The target was a conjugal transfer protein from Bacillota, possibly a single domain of it.

Target sequence: MAMNDLKTIAKGAKLSIKDGHIVCPVCRMKTRQIIRPETEAKNLQVFCAQCKSQMLVNIKTGQCSFVSPC

Starting minibinder sequence: PSIKEKIKEIEKKIKKYKKEARDLEIKVKKTKSEAARRKLSSIMTIINWLEGHPENIKNNVKKSDKEDQIKILKEHLKDLEKEIKELKKEL

Backbone model:
């Protein structure tokens, strides 16, 4: 799962959250994208500064679900 | 300033940095420095994400959450500014 990992992630898959931040599913480092219990976003572009991955996510009810690679 | 004004200011900065990066690309293409080429590649990747993100914030983020996204965007803009300054020093 080291290369093109975003293309193998199922739509709707729950992304990990650590210390309130979305964890990049490619490199497993925290992104700058903070999630609060009240945060709502649909098709939000998230950038991982560590590995440069870009993805669309949905955020609701303190959870983050994967939509697609950018 | 309002959220709309903050986003407009950010969009202006993104356009400014994109112009600077394009000008630097001309100089980097003339160099044999792998470090400069890697720095430019990082800069262009950040710019690509930044170009789409303000509109994404406007359309897809609840109003009460837009301030968090603006803060995140400003943090990435600072990274971009730093990388551009570092590349200029190498050229």

Every structure and binding outcome described here was predicted by computation, not measured.

The first step, E75R in binder helix 3, was strongly disfavored by the calculation. Glu75 had rested against target Arg32 and formed a salt bridge with it, whereas the variant could not be placed reliably on the target. Facing one arginine with another probably turned attraction into repulsion. The starting design remained the reference.

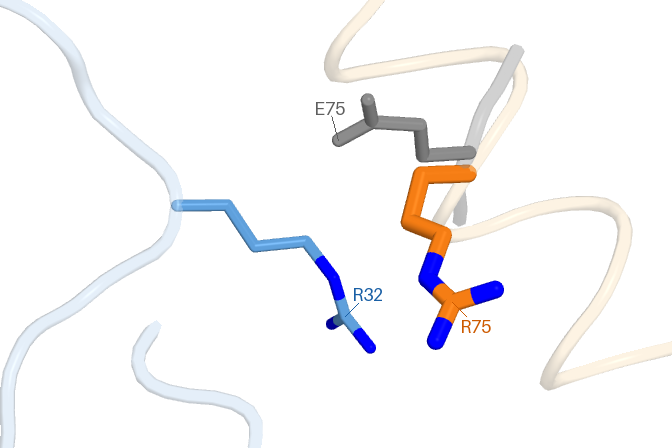
E75R beside target Arg32, with the old side chain in gray, the new one in orange and the target in blue. Only one of the repeated predictions is pictured each time, with dashes for its possible hydrogen bonds; a bond that most other predictions lack is treated as absent in the text.

With I72Q, also in helix 3, the binder was predicted to bind much worse. Ile72 had lain against target Arg32 and Gln33, and glutamine left the binding mode uncertain. Those polar target residues have hydrocarbon stems, which a nonpolar side chain may cover better than an amide can.

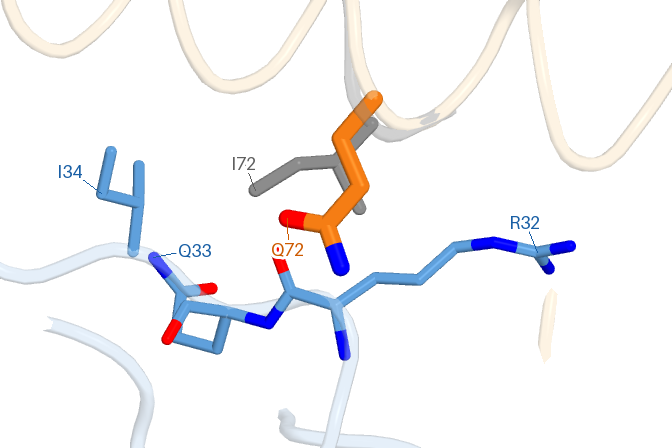
I72Q laid onto the earlier design's pose, with target Arg32, Gln33 and Ile34.

The calculation heavily disfavored D68K. In helix 3, Asp68 had touched target Ile34 and paired with the positive charge of target Arg36. No dependable complex emerged with lysine, most likely because it removed the salt bridge and brought like charges together.

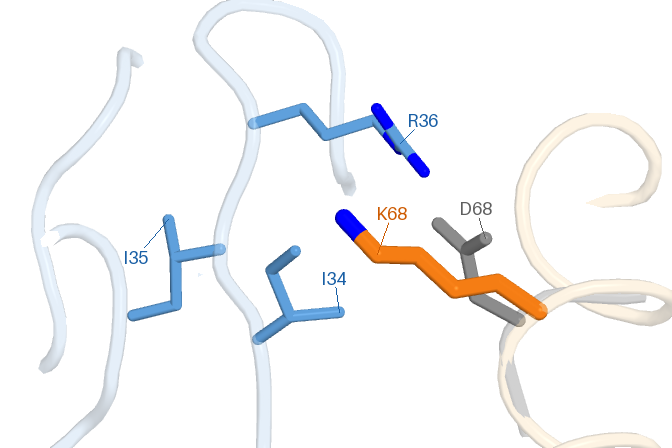
D68K laid onto the earlier design's pose, with target Ile34, Ile35 and Arg36.

T45A, in helix 2, was predicted to bind better. Thr45 had only grazed target Phe47, Lys52 and Gln54, while alanine settled against Lys52. Binder Trp49 gained contact with target Gln45, including a hydrogen bond to its backbone, and binder His53 moved its packing from Gln45 to target Leu44. The smaller, helix-friendly residue may have let the helix sit more snugly. This design became the reference.

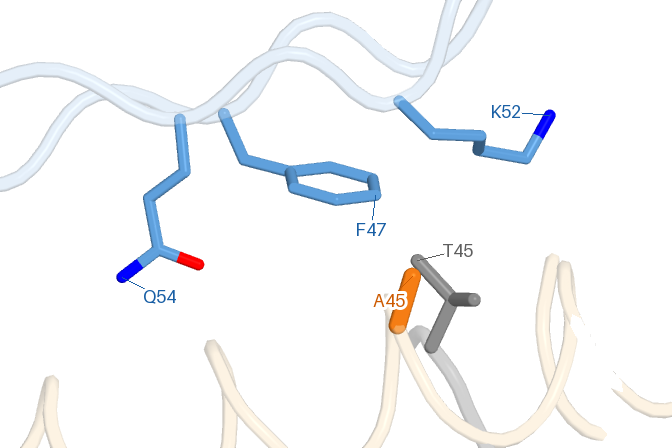
T45A with target Phe47, Lys52 and Gln54.

Next came N60Y in helix 2, for which predicted binding was far worse. Asn60 had leaned on target Lys42, and their backbones had shared a hydrogen bond. The tyrosine variant had no trustworthy placement, suggesting that a large ring did not fit where the two main chains came so close.

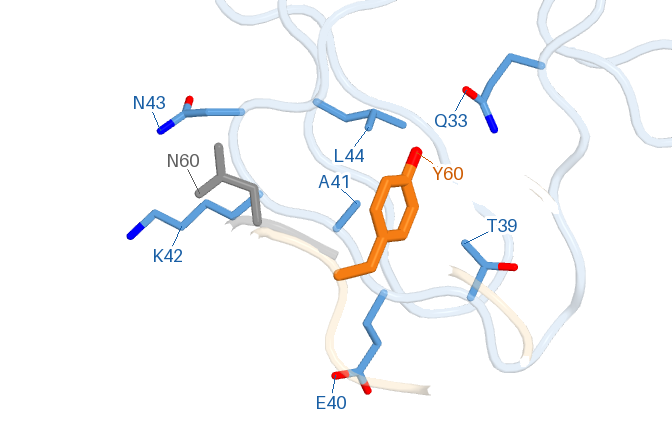
N60Y laid onto the earlier design's pose, with target Gln33 and the stretch from Thr39 to Leu44.

H76W, in helix 3, was disfavored by a wide margin. Tryptophan kept the histidine's contacts with target Arg32 and Phe47 and also reached target Ala49. Binder Asn60 gained a hydrogen bond to the target Asn43 backbone, but binder Trp49 lost its hold on target Gln45, and binder Glu75 no longer lay against Arg32. The larger ring seemed to gain its extra contact at the expense of other positions.

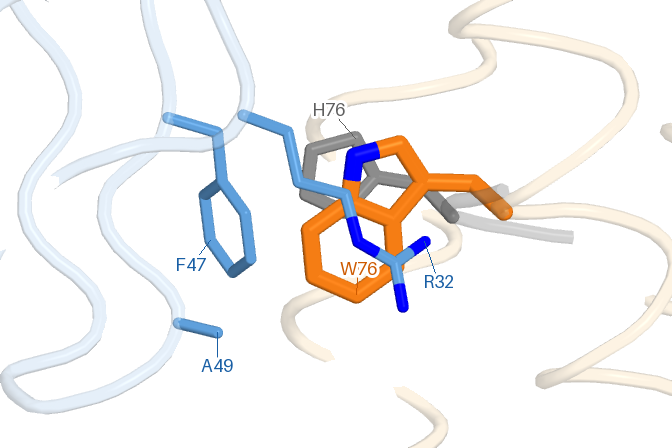
H76W with target Arg32, Phe47 and Ala49.

The calculation favored W49F in helix 2. Phenylalanine gave up the tryptophan's hydrogen bond to the target Gln45 backbone, but stayed against Gln45, Phe47 and Gln54 and added target Val46. Binder His53 returned from target Leu44 to Gln45. A smaller nonpolar group apparently suited this patch well enough to outweigh the lost bond. The reference now carried T45A and W49F.

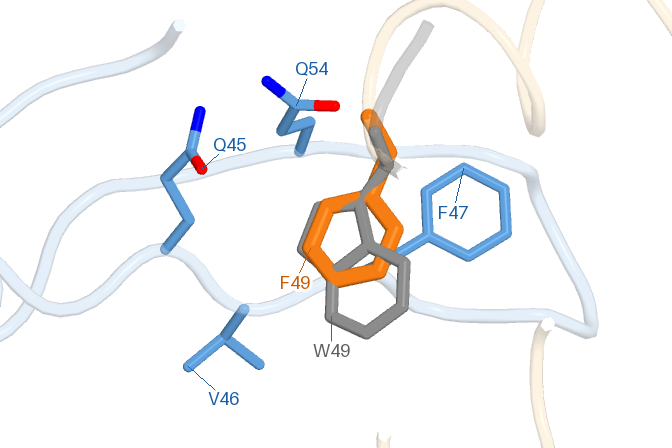
W49F with target Gln45, Val46, Phe47 and Gln54.

N60D was predicted to bind much worse. In the reference, Asn60 donated a hydrogen bond to the target Asn43 backbone, alongside its contacts with target Lys42. Aspartate yielded no reliable complex despite being almost the same size. Its carboxylate cannot donate that bond, so the position probably depended on the amide as well as on fit.

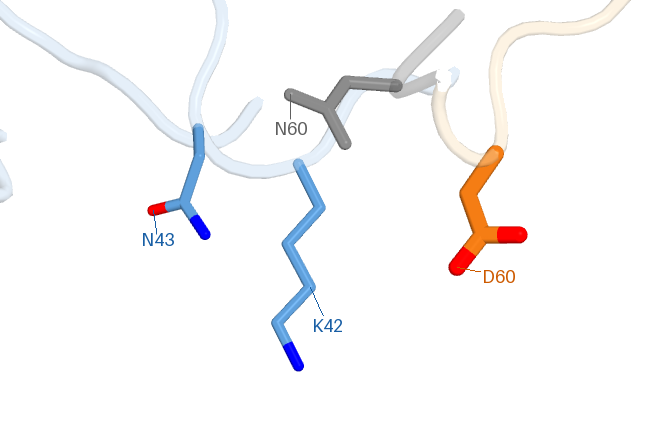
N60D laid onto the earlier design's pose, with target Lys42 and Asn43.

G52Q, in helix 2, left predicted binding about the same. Glycine had hardly reached target Gln45, whereas glutamine hydrogen-bonded to it. A backbone hydrogen bond also appeared between binder Ala45 and target Gln54, as did a salt bridge between binder Glu83 and target Lys52. The contacts did not explain why these additions brought no gain, and Gly52 was retained.

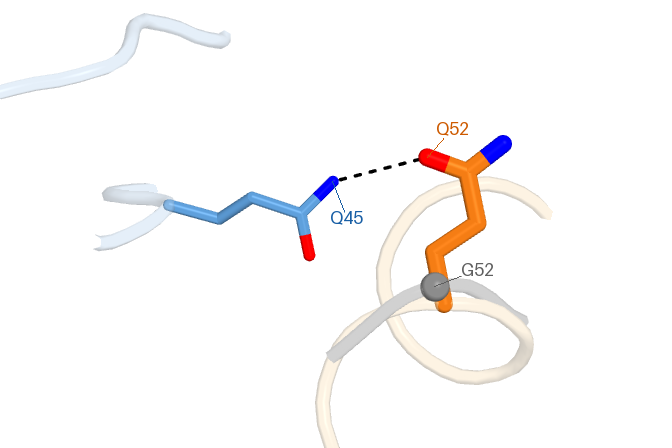
G52Q with target Gln45.

The following step, D65S in helix 3, was sharply disfavored by the calculation. Asp65 had sat against target Thr39 and hydrogen-bonded to the target Glu40 backbone. Serine made no lasting contact, the binder shifted, and the backbone hydrogen bond between binder His53 and target Gln45 disappeared. Aspartate's particular reach and geometry may have anchored this end of the helix.

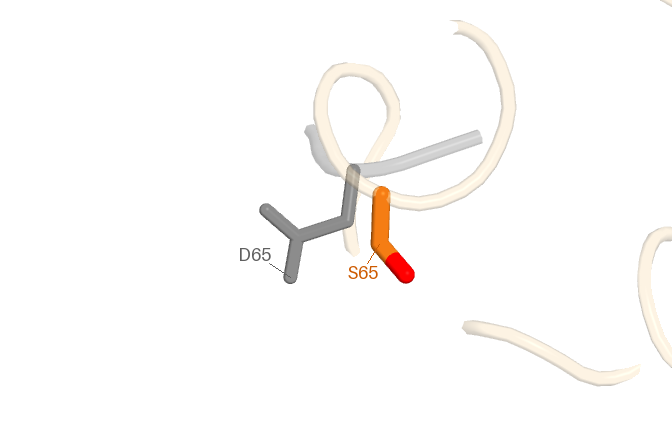
D65S with the old binder laid onto the new pose, and no target residue close enough to be drawn.

For Q69K, in helix 3, the prediction was much worse binding. Lysine preserved the glutamine's hydrogen bond to target Gln33 and its contact with target Leu44, and added a bond to the target Gln45 backbone. Binder His76 gained a hydrogen bond to target Arg32, while binder His53 lost its backbone bond with Gln45. These exchanges hardly accounted for so large a drop, though enclosing a charge beside Leu44 may have been costly.

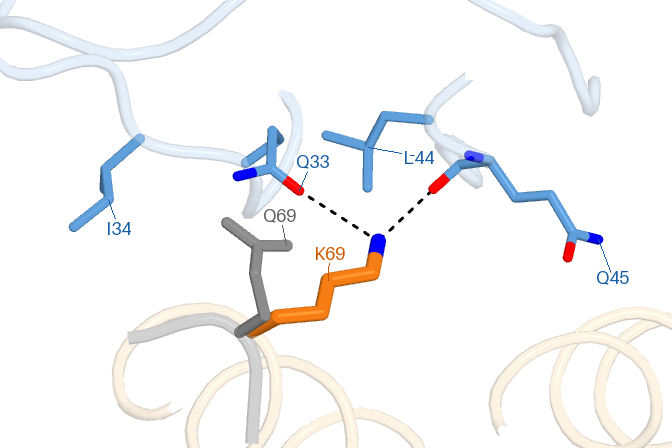
Q69K with target Gln33, Ile34, Leu44 and Gln45.

F49I was favored by the calculation. Isoleucine stayed against target Phe47 and Gln54 but let go of Gln45 and Val46. Elsewhere, binder Ile46 reached target Lys52, binder His53 hydrogen-bonded to Gln54, and binder Asp68 regained target Ile34, although binder Asn60 stopped leaning on target Lys42. As with W49F, reducing bulk while staying nonpolar may have let neighboring residues approach the target. Ile49 joined Ala45 in the reference.

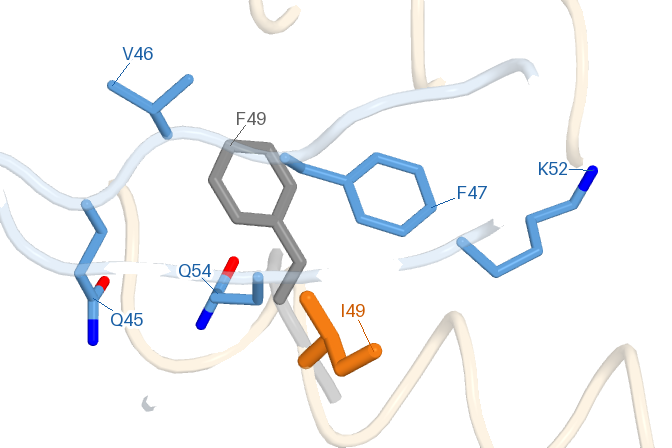
F49I with target Gln45, Val46, Phe47, Lys52 and Gln54.

The binder carrying N60Q was predicted to bind far worse. Asn60 had been hydrogen-bonded to the backbones of target Lys42 and Asn43, and with glutamine the complex could not be modelled convincingly. The amide was still present but one carbon farther out. Together with the tyrosine and aspartate results, this suggested a need for both asparagine's length and its chemistry.

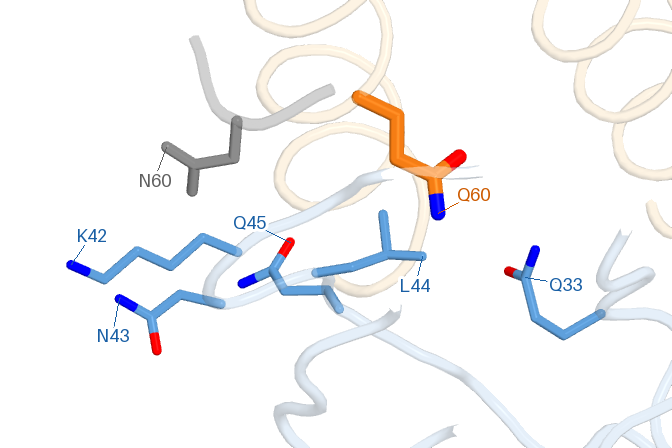
N60Q laid onto the earlier design's pose, with target Gln33, Lys42, Asn43, Leu44 and Gln45.

The calculation strongly disfavored N56S in helix 2. Asn56 had hydrogen-bonded to the backbones of target Asn43 and Gln45 while nestling against Leu44 and Gln45. Serine kept only the Gln45 interactions, and binder His53 lost its backbone bond with that residue. New contacts from binder Asn60 to Asn43 and binder Val61 to Leu44 did not compensate. A short hydroxyl probably could not span the strand as the amide had.

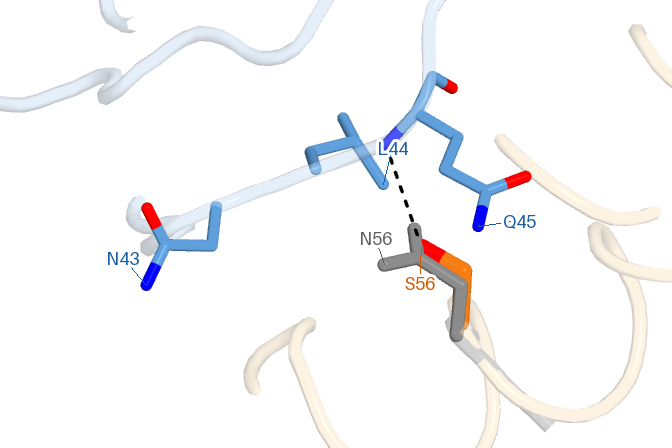
N56S with target Asn43, Leu44 and Gln45.

D65E was predicted to bind much worse. Glutamate still touched target Thr39 and formed a salt bridge with target Arg36, but it lost the bond to the target Glu40 backbone and came near the like charge of target Glu38. Binder Asp68 also slipped off target Ile34. Both serine and glutamate had forfeited the Glu40 bond, which pointed to its importance over charge alone.

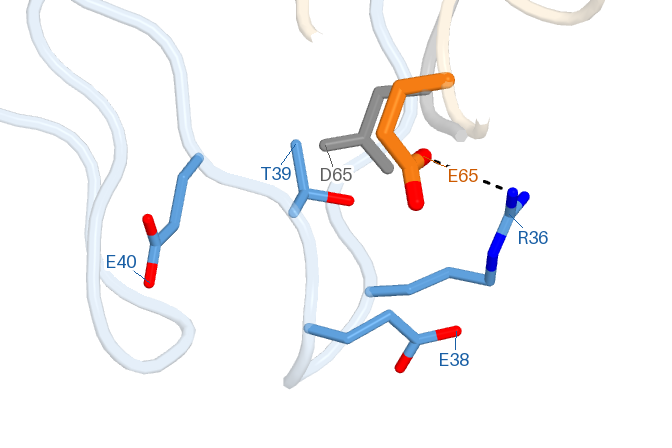
D65E with target Arg36, Glu38, Thr39 and Glu40.

E75N was disfavored by the calculation, though less severely than E75R had been. In this reference Glu75 lay against target Arg32 without a salt bridge, and asparagine kept that contact, so the contacts alone did not explain the decline. The order of acidic, then neutral, then basic was consistent with a general attraction to Arg32. The reference was unchanged.

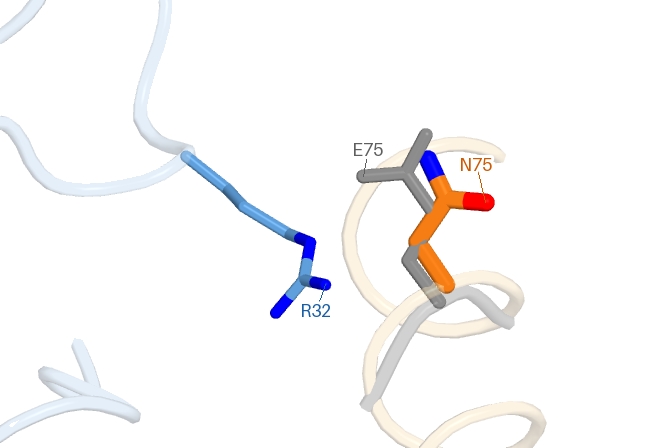
E75N with target Arg32.

The best design overall carried T45A and W49I, the latter reached through phenylalanine. It was predicted to bind far better than the starting design, with a confidently modelled interface.

Final sequence: PSIKEKIKEIEKKIKKYKKEARDLEIKVKKTKSEAARRKLSSIMAIINILEGHPENIKNNVKKSDKEDQIKILKEHLKDLEKEIKELKKEL

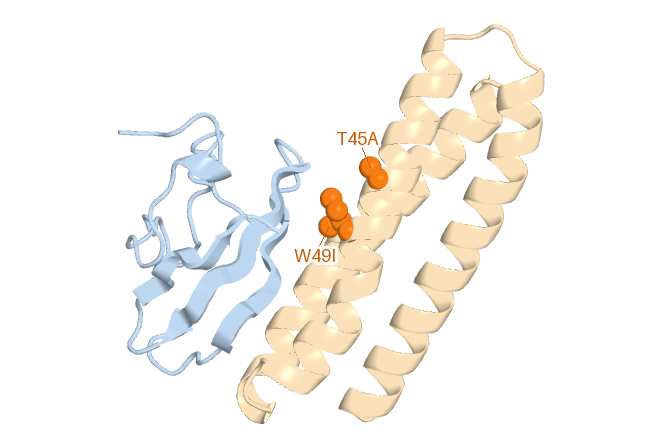
The whole final complex, with the target in pale blue, the binder in pale orange and the side chains that differ from the start as orange spheres.

For this target, the predictions favored short polar binder side chains matched closely to exposed backbone. Asn56 and Asn60 bonded along the target strand from Lys42 to Gln45, and Asp65 bonded to the target's Glu40. Every replacement tried at those positions was heavily disfavored, even one adding just a single carbon. Nearby, neutral Gln69 was preferred to lysine against target Gln33 and Leu44.

Around the target's arginines, the predictions favored acidic binder residues: Asp68 at Arg36 and Glu75 at Arg32, where the untested Asp79 also formed a salt bridge. Nonpolar Ile72 suited the flank of target Arg32 and Gln33. Near target Phe47, Lys52 and Gln54, they favored compact nonpolar residues, with binder Ala45 and Ile49 alongside the original Ile46, and they preferred histidine to tryptophan at binder position 76. The features to avoid were positive charge facing the arginines, bulky rings near Phe47, and changes to the backbone-binding side chains, since added contacts alone often brought no predicted gain.